Client: My target is a ribbon-helix-helix protein, CopG domain-containing, and I have an 82-residue minibinder for it.

Target: MSAGTPRHTIRVSDELWNEAHRKAVREGTSVSELIRIRLREYVAAPVEHRHTIADSLVYLVPHAFNDLHGPAAGTVELPLHLDWGPETSYTVVDDGSCSVLYQLTLQNSGSIEEICRIVHPARLTALWPTMILPARCRQLWENTFPQLPATREAKEHRSWTTLSA

Starting binder: SNFIKISEEKKEKIHKELKEAYRKAGYLPEVYPFLRALFSYRPKKIPKELILKVKGKEYVFEVSRETIDEVINSVKEILRSL

Co-folded model of the target and the binder:
Amino acid sequence: MSAGTPRHTIRVSDELWNEAHRKAVREGTSVSELIRIRLREYVAAPVEHRHTIADSLVYLVPHAFNDLHGPAAGTVELPLHLDWGPETSYTVVDDGSCSVLYQLTLQNSGSIEEICRIVHPARLTALWPTMILPARCRQLWENTFPQLPATREAKEHRSWTTLSA
Amino acid sequence: SNFIKISEEKKEKIHKELKEAYRKAGYLPEVYPFLRALFSYRPKKIPKELILKVKGKEYVFEVSRETIDEVINSVKEILRSL
């Protein structure tokens, strides 16, 4: 009896298939292997992605912390898709203002490049413990960047019984 | 496609109207996913489907160039009634 991986079938246009095949060959892989990788990633993804389907919205995280190169000082003016706070311009050296700037950016940006252009690594690290973010957003960034949890003095509480309201 | 084309000027007008309504509703966080979906990173496009979840109710909107004004007015009324 054949004991191999079961076969499944999908409909794919010749144009897409041939382009994927040529790229896969150049990269030393196969279309089948790429599909398996993407399916594993999808299966591992949190279920909450459903509520962002209309625009494919997920919380984006840069690959490396040092990719963040936003200004360390001055003001940042937000584009329309981020401009949902009380101001359209935010002052980076002001902790309250900069926290709102980063909260709006991390929650609403659909571009890693945009996040990297706005957010400064040292400012983010300093503000992180007090920033208010959706739990999913906070978790994704903390899982990617260990330095963020290390700067949150109150986050590493001893037990849940000491945190009861 | 899952988007329709809209002028940047029209989208700016919609932004102004919704930002004012959002401010009057007290920047209610549960409205944010709707605003994010509508205004994510595509200044000349809007999604064909939008979902607003607020106060335990879910509103689903089918969006076209013909219906966008009605959709925006409905959202403003919902937010005003909160």
């Amino acid at each position: 009896m054949s004991a191999g991986t079961p076969r499944h079938t999908i409909r794919v246009s010749d144009e897409l298939w041939n382009e994927a095949h040529r790229k896969a060959v150049r990269e030393g892989t196969s279309v089948s292997e790429l599909i398996r990788i993407r399916l594993r990633e999808y299966v591992a993804a949190p279920v909450e992605h459903r509520h962002t389907i209309a625009d494919s919205l997920v919380y984006l995280v840069p690959h490396a912390f040092n990719d963040l190169h936003g200004p360390a000082a001055g003001t940042v003016e937000l584009p329309l898709h981020l401009d949902w706070g009380p101001e359209t311009s935010y002052t980076v050296v002001d902790d309250g203002s900069c926290s709102v700037l980063y909260q709006l950016t991390l929650q609403n940006s659909g571009s890693i490049e945009e996040i990297c252009r706005i957010v400064h690594p040292a400012r983010l690290t300093a503000l992180w413990p007090t920033m208010i973010l959706p739990a999913r957003c906070r978790q994704l960034w903390e899982n990617t960047f260990p330095q963020l949890p290390a700067t949150r003095e109150a986050k590493e509480h001893r037990s849940w019984t000491t945190l009861s309201a | 496609s899952n988007f329709i084309k809209i002028s940047e000027e029209k989208k700016e007008k919609i932004h102004k109207e919704l930002k004012e309504a959002y401010r009057k509703a007290g920047y209610l966080p549960e409205v944010y996913p709707f605003l994010r979906a509508l205004f994510s990173y595509r200044p000349k496009k809007i999604p064909k489907e939008l979902i607003l979840k607020v106060k335990g109710k879910e509103y689903v909107f089918e969006v076209s160039r013909e219906t966008i004004d009605e959709v925006i007015n409905s959202v403003k009324e919902i937010l005003r009634s909160l």

What is the site like?

Consultant: It centres on a target loop carrying D83 and W84. Two binder helices surround W84, and the second also reaches the target's L57, Q107 and N108. All structures and outcomes here are computed predictions, not measurements, and real binding may differ.

Client: Binder L35, in helix 2, rests on target W84, while S40, in a loop, grazes target L57. Give me a call on L35A with S40I: keep, cut, or indifferent?

Consultant: Cut; predicted binding worsens, and no reliable pose emerges. Alanine probably leaves W84 less covered, though either mutation could be responsible.

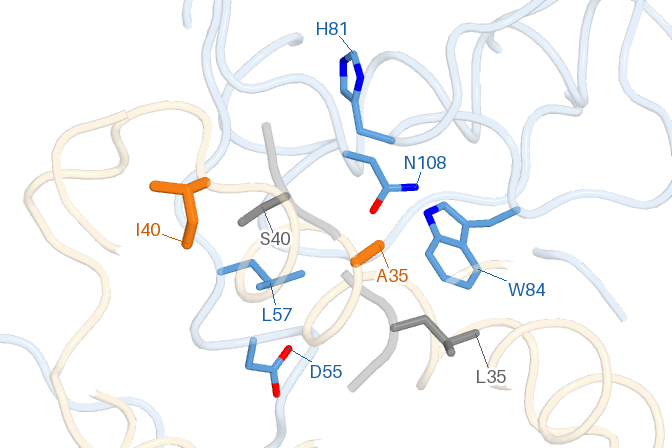
L35A and S40I near target L57 and W84, with old side chains gray, new ones orange and target residues blue. In every panel, a dashed line is a polar contact in that particular model; the discussion ignores those that don't recur across predictions.

Client: Binder Y32 touches target W84, L104 and Q107 and hydrogen-bonds to N108; A37, also in helix 2, brushes L57. Does Y32K with A37G compromise binding?

Consultant: Yes, it is predicted to, and the binder's placement becomes uncertain. Lysine may put a charge against nonpolar groups, or glycine may loosen the helix.

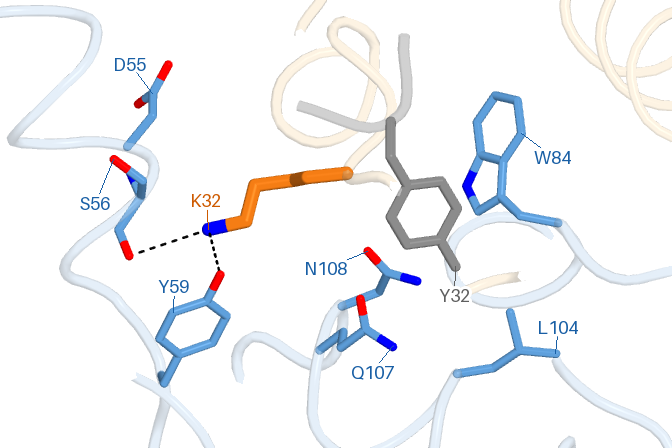
Y32K beside target W84, L104, Q107 and N108.

Client: Binder H15, in helix 1, hydrogen-bonds to the target backbone at L80 and D83 and touches W84. Is H15I worth synthesizing for tighter binding?

Consultant: No, it is expected to bind worse, with no dependable pose. Isoleucine's side chain cannot make those hydrogen bonds, which likely matters.

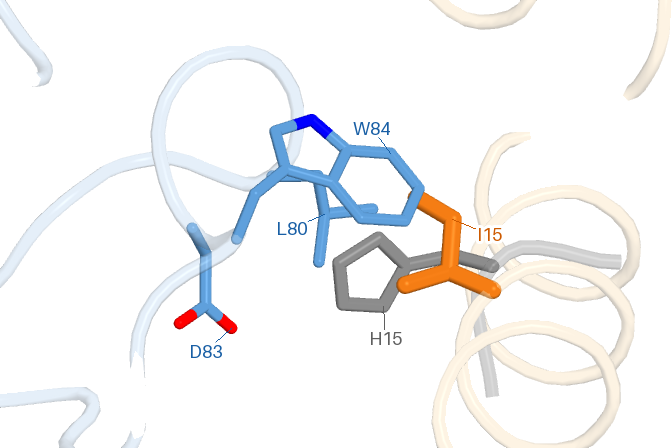
H15I laid onto the earlier pose, beside target L80, D83 and W84.

Client: Is Y32W, enlarging the binder ring that meets target W84 and N108, bad news for binding?

Consultant: Neither good nor bad, as modelled, so the starting design remains the incumbent. In a shifted pose, W32 keeps Q107 and the N108 hydrogen bond but leaves W84 and L104. Binder R36 gains a hydrogen bond to the target's S109 backbone, perhaps compensating.

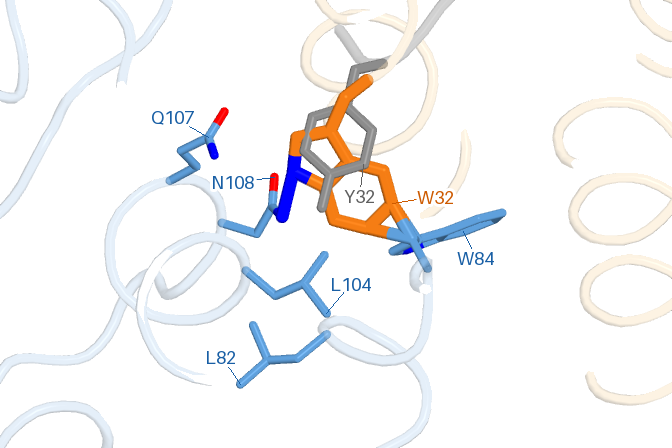
Y32W near target W84, Q107 and N108.

Client: Binder K19, in helix 1, forms a salt bridge with target D83 and, like L35, lies against W84. Keep or cut K19M with L35F?

Consultant: Cut; computed binding worsens, without a trustworthy pose. Methionine cannot form the salt bridge, and phenylalanine may crowd W84, but their effects aren't separated.

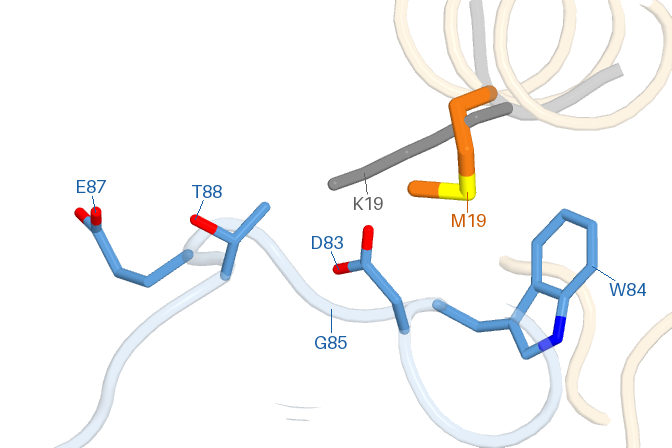
K19M laid onto the earlier pose, near target D83 and W84.

Client: Binder L18, in helix 1, contacts target W84, and S40 skims L57. Does L18F with S40A compromise binding relative to the incumbent?

Consultant: Yes, in the prediction, which no longer places the binder convincingly. The ring may be too bulky beside W84, though S40A could contribute.

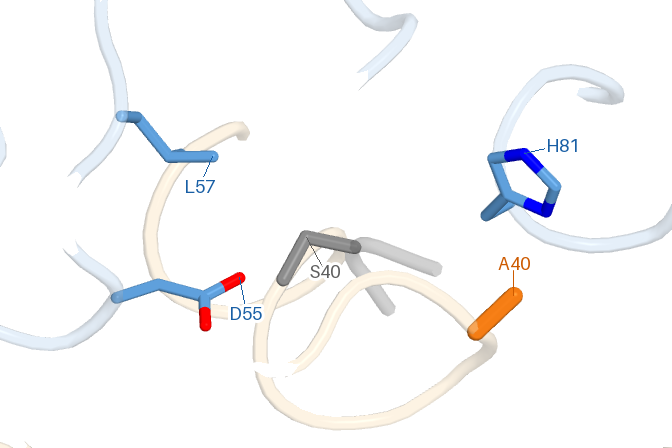
S40A laid onto the earlier pose, near target D55, L57 and H81.

Client: Binder Y22, in helix 1, also leans on target W84. Is Y22W worth making?

Consultant: No, predicted binding is weaker and the pose unresolved. The larger ring may not fit where tyrosine does.

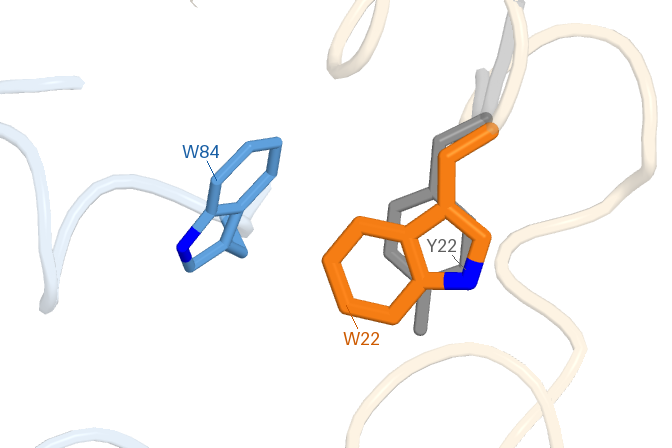
Y22W laid onto the earlier pose, beside target W84.

Client: Is H15Y bad news, given that histidine's hydrogen bonds to the target loop?

Consultant: Yes, it is bad news for modelled binding, and no clear pose results. Tyrosine can hydrogen-bond, but its hydroxyl probably reaches too far to replace histidine's nitrogens.

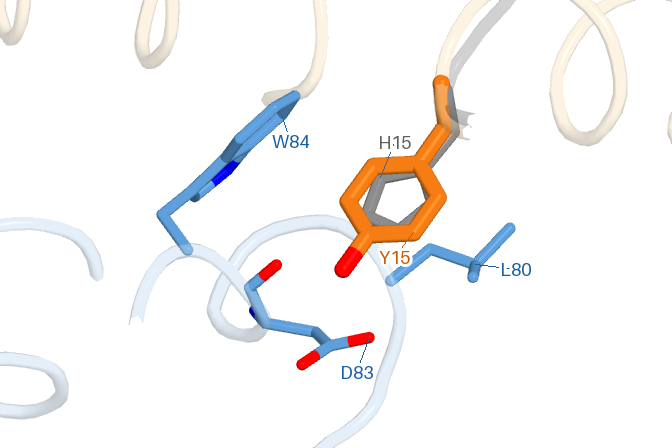
H15Y laid onto the earlier pose, beside target L80, D83 and W84.

Client: Binder Y32 sits against target W84, L104, Q107 and N108, while A37 hardly reaches L57. What is your call on Y32M with A37N?

Consultant: Keep; predicted binding improves greatly, making this the incumbent. The pose shifts: M32 nestles against W84 and N108, N37 hydrogen-bonds to target D55, and binder Y41 meets target H81. A flexible nonpolar chain and an added polar contact may both help; neither can take sole credit.

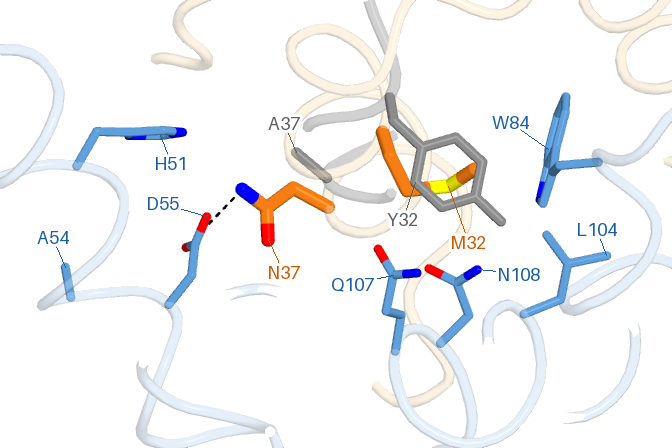
Y32M and A37N near target D55, W84 and N108.

Client: In helix 1, binder E12 touches target L80, and L18 touches W84. Does E12K with L18I compromise binding against this new incumbent?

Consultant: Yes, severely, according to the prediction, which gives no credible pose. Either the charge reversal or isoleucine's different branching could be the cause.

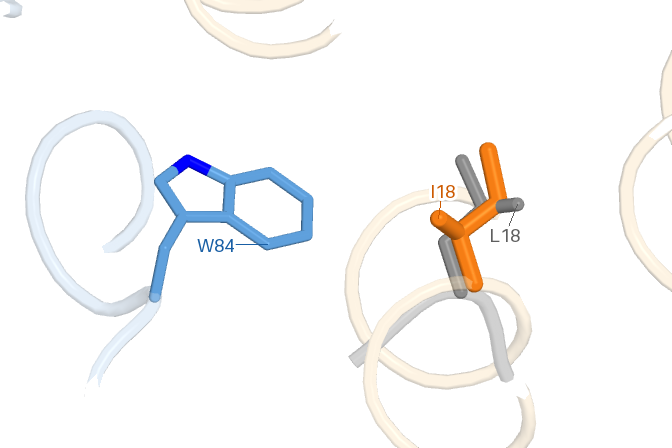
L18I laid onto the earlier pose, beside target W84.

Client: Is L18E alone, at that same W84 contact, worth synthesizing?

Consultant: No, it is expected to bind far worse, and its placement is unreliable. A carboxylate is probably a poor substitute for leucine against tryptophan.

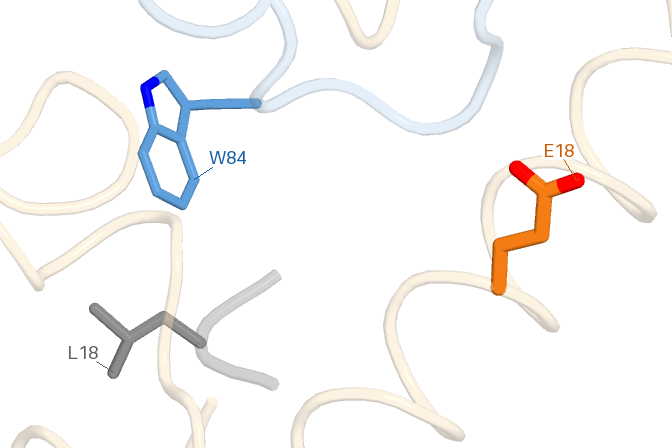
L18E laid onto the earlier pose, beside target W84.

Client: Binder H15 still holds the target backbone at L80 and D83. Is H15M bad news?

Consultant: Yes, very bad for predicted binding, with no settled pose. Even a flexible replacement fails, suggesting that histidine's polar ring matters.

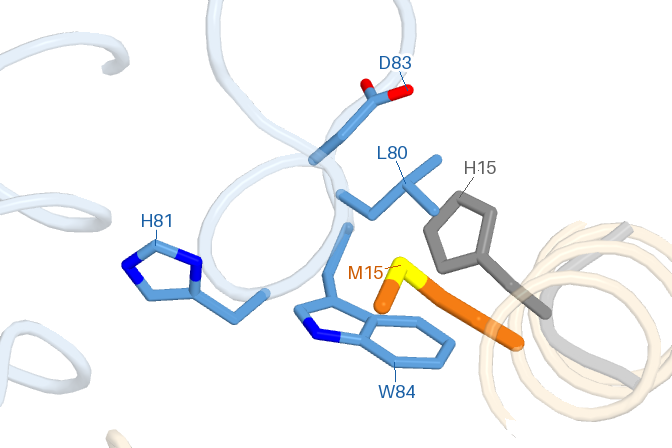
H15M laid onto the earlier pose, near target L80, D83 and W84.

Client: E12Q changes the binder glutamate lying on target L80. Keep, cut, or indifferent?

Consultant: Keep; computed binding improves, and this design becomes the incumbent. Q12 still touches L80, while a shifted pose brings binder P33 and R36 against target L57. Removing the charge may help, but the local contacts don't explain the gain.

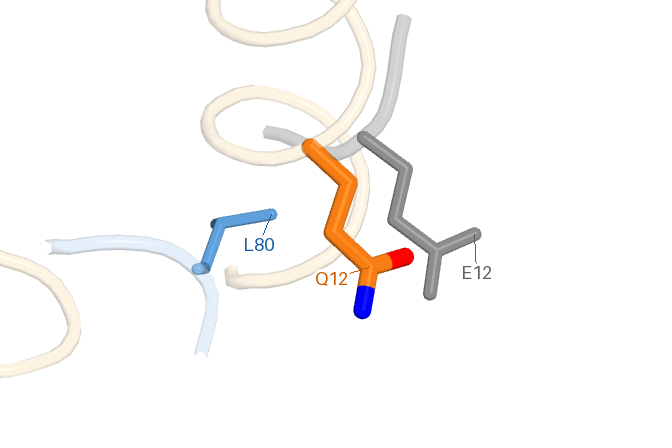
E12Q beside target L80, with the old binder laid onto the new pose.

Client: Binder N2, in a loop, hydrogen-bonds to target E48; P33, in helix 2, rests on target I53 and L57. Does N2Q with P33M compromise binding?

Consultant: Yes, predicted binding falls sharply. The binder moves, Q2 has no lasting target contact, and M33 meets V58 instead. Losing either the hydrogen bond or proline's compact fit could account for it.

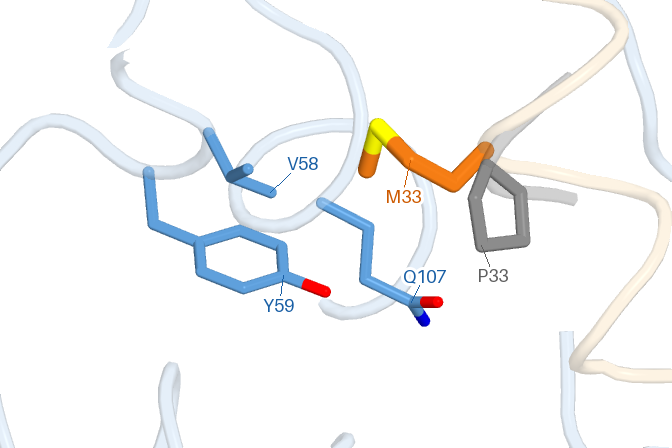
P33M near target V58, Y59 and Q107, with the old binder laid onto the new pose.

Client: Binder R36, in helix 2, touches target L57 and N108 and hydrogen-bonds to the V58 backbone; loop residue P43 has no consistent partner. Is R36K with P43R worth making?

Consultant: Yes, likely; it is predicted to bind better and becomes the incumbent. As the pose adjusts, K36 hydrogen-bonds to the target backbone at S56, V58 and Q107, and R43 lies against target H51. Binder Y41 gains target S111, while P33 leaves I53 and L57. Lysine's small charged tip may suit that cluster of backbone carbonyls, though R43 may share the credit.

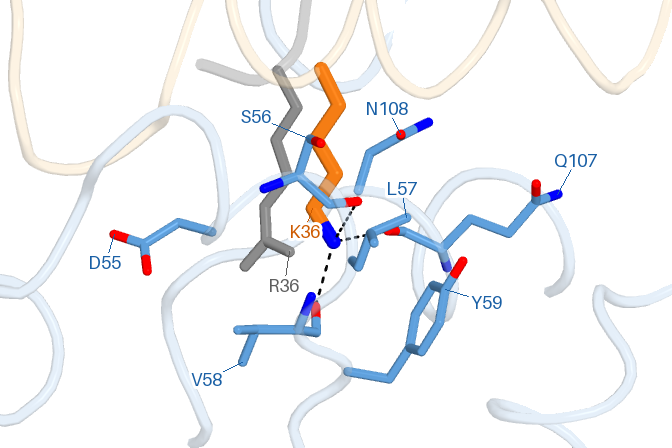
R36K among target S56, V58, Q107 and N108.

Client: Binder E8, in helix 1, just brushes target L80, and M32 now contacts W84, N108 and W160. Is E8Y with M32Q bad news?

Consultant: Yes, modelled binding is far worse. In the altered pose, binder Y8 and Q12 touch L80 and P33 regains L57, but Q32 only hydrogen-bonds to N108, and binder Y27 loses target W160 and T161. A polar amide may suit the two tryptophans poorly, although E8Y could also be at fault.

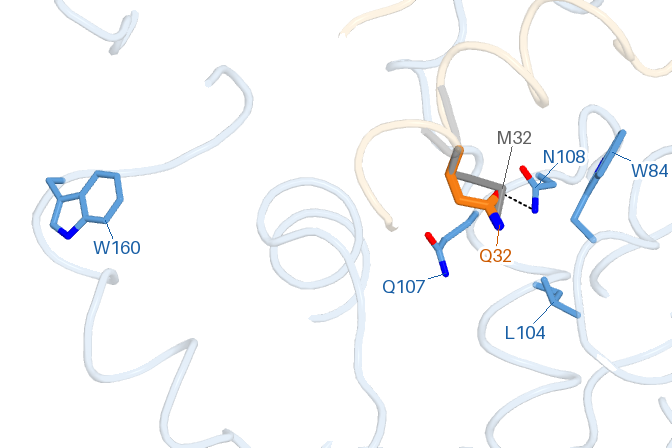
M32Q near target W84, N108 and W160.

Client: Which design comes out best?

Consultant: The one carrying E12Q, Y32M, R36K, A37N and P43R, predicted to bind far better than the start, with a confidently modelled interface.

Its sequence: SNFIKISEEKKQKIHKELKEAYRKAGYLPEVMPFLKNLFSYRRKKIPKELILKVKGKEYVFEVSRETIDEVINSVKEILRSL

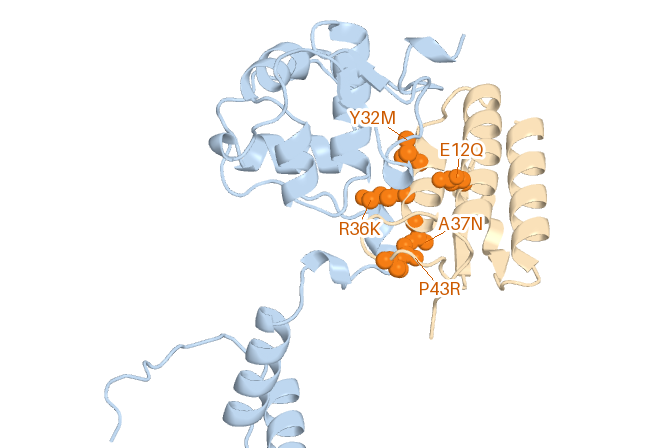
The final complex, target pale blue and binder pale orange, with side chains that differ from the start as orange spheres.

Client: What does this target want from a binder?

Consultant: The predictions favor a close-fitting, largely nonpolar shell around target W84, built from binder L18, Y22, M32, L35 and F39. Binder Y22, Y27, P29 and M32 also engage target W160. Polar anchors flank that shell: histidine at 15 for the L80 and D83 backbone, lysine at 19 for D83's charge, and lysine at 36 for the S56, V58 and Q107 backbone.

They also favor glutamine over glutamate at binder position 12, while M32 with N37, and K36 with R43, are supported only as pairs. They argue against replacing H15, putting a negative charge at 18 or enlarging Y22. Less certainly, since those mutations come in pairs, they disfavor resizing L35, losing K19, reshaping L18, or placing lysine or glutamine at 32.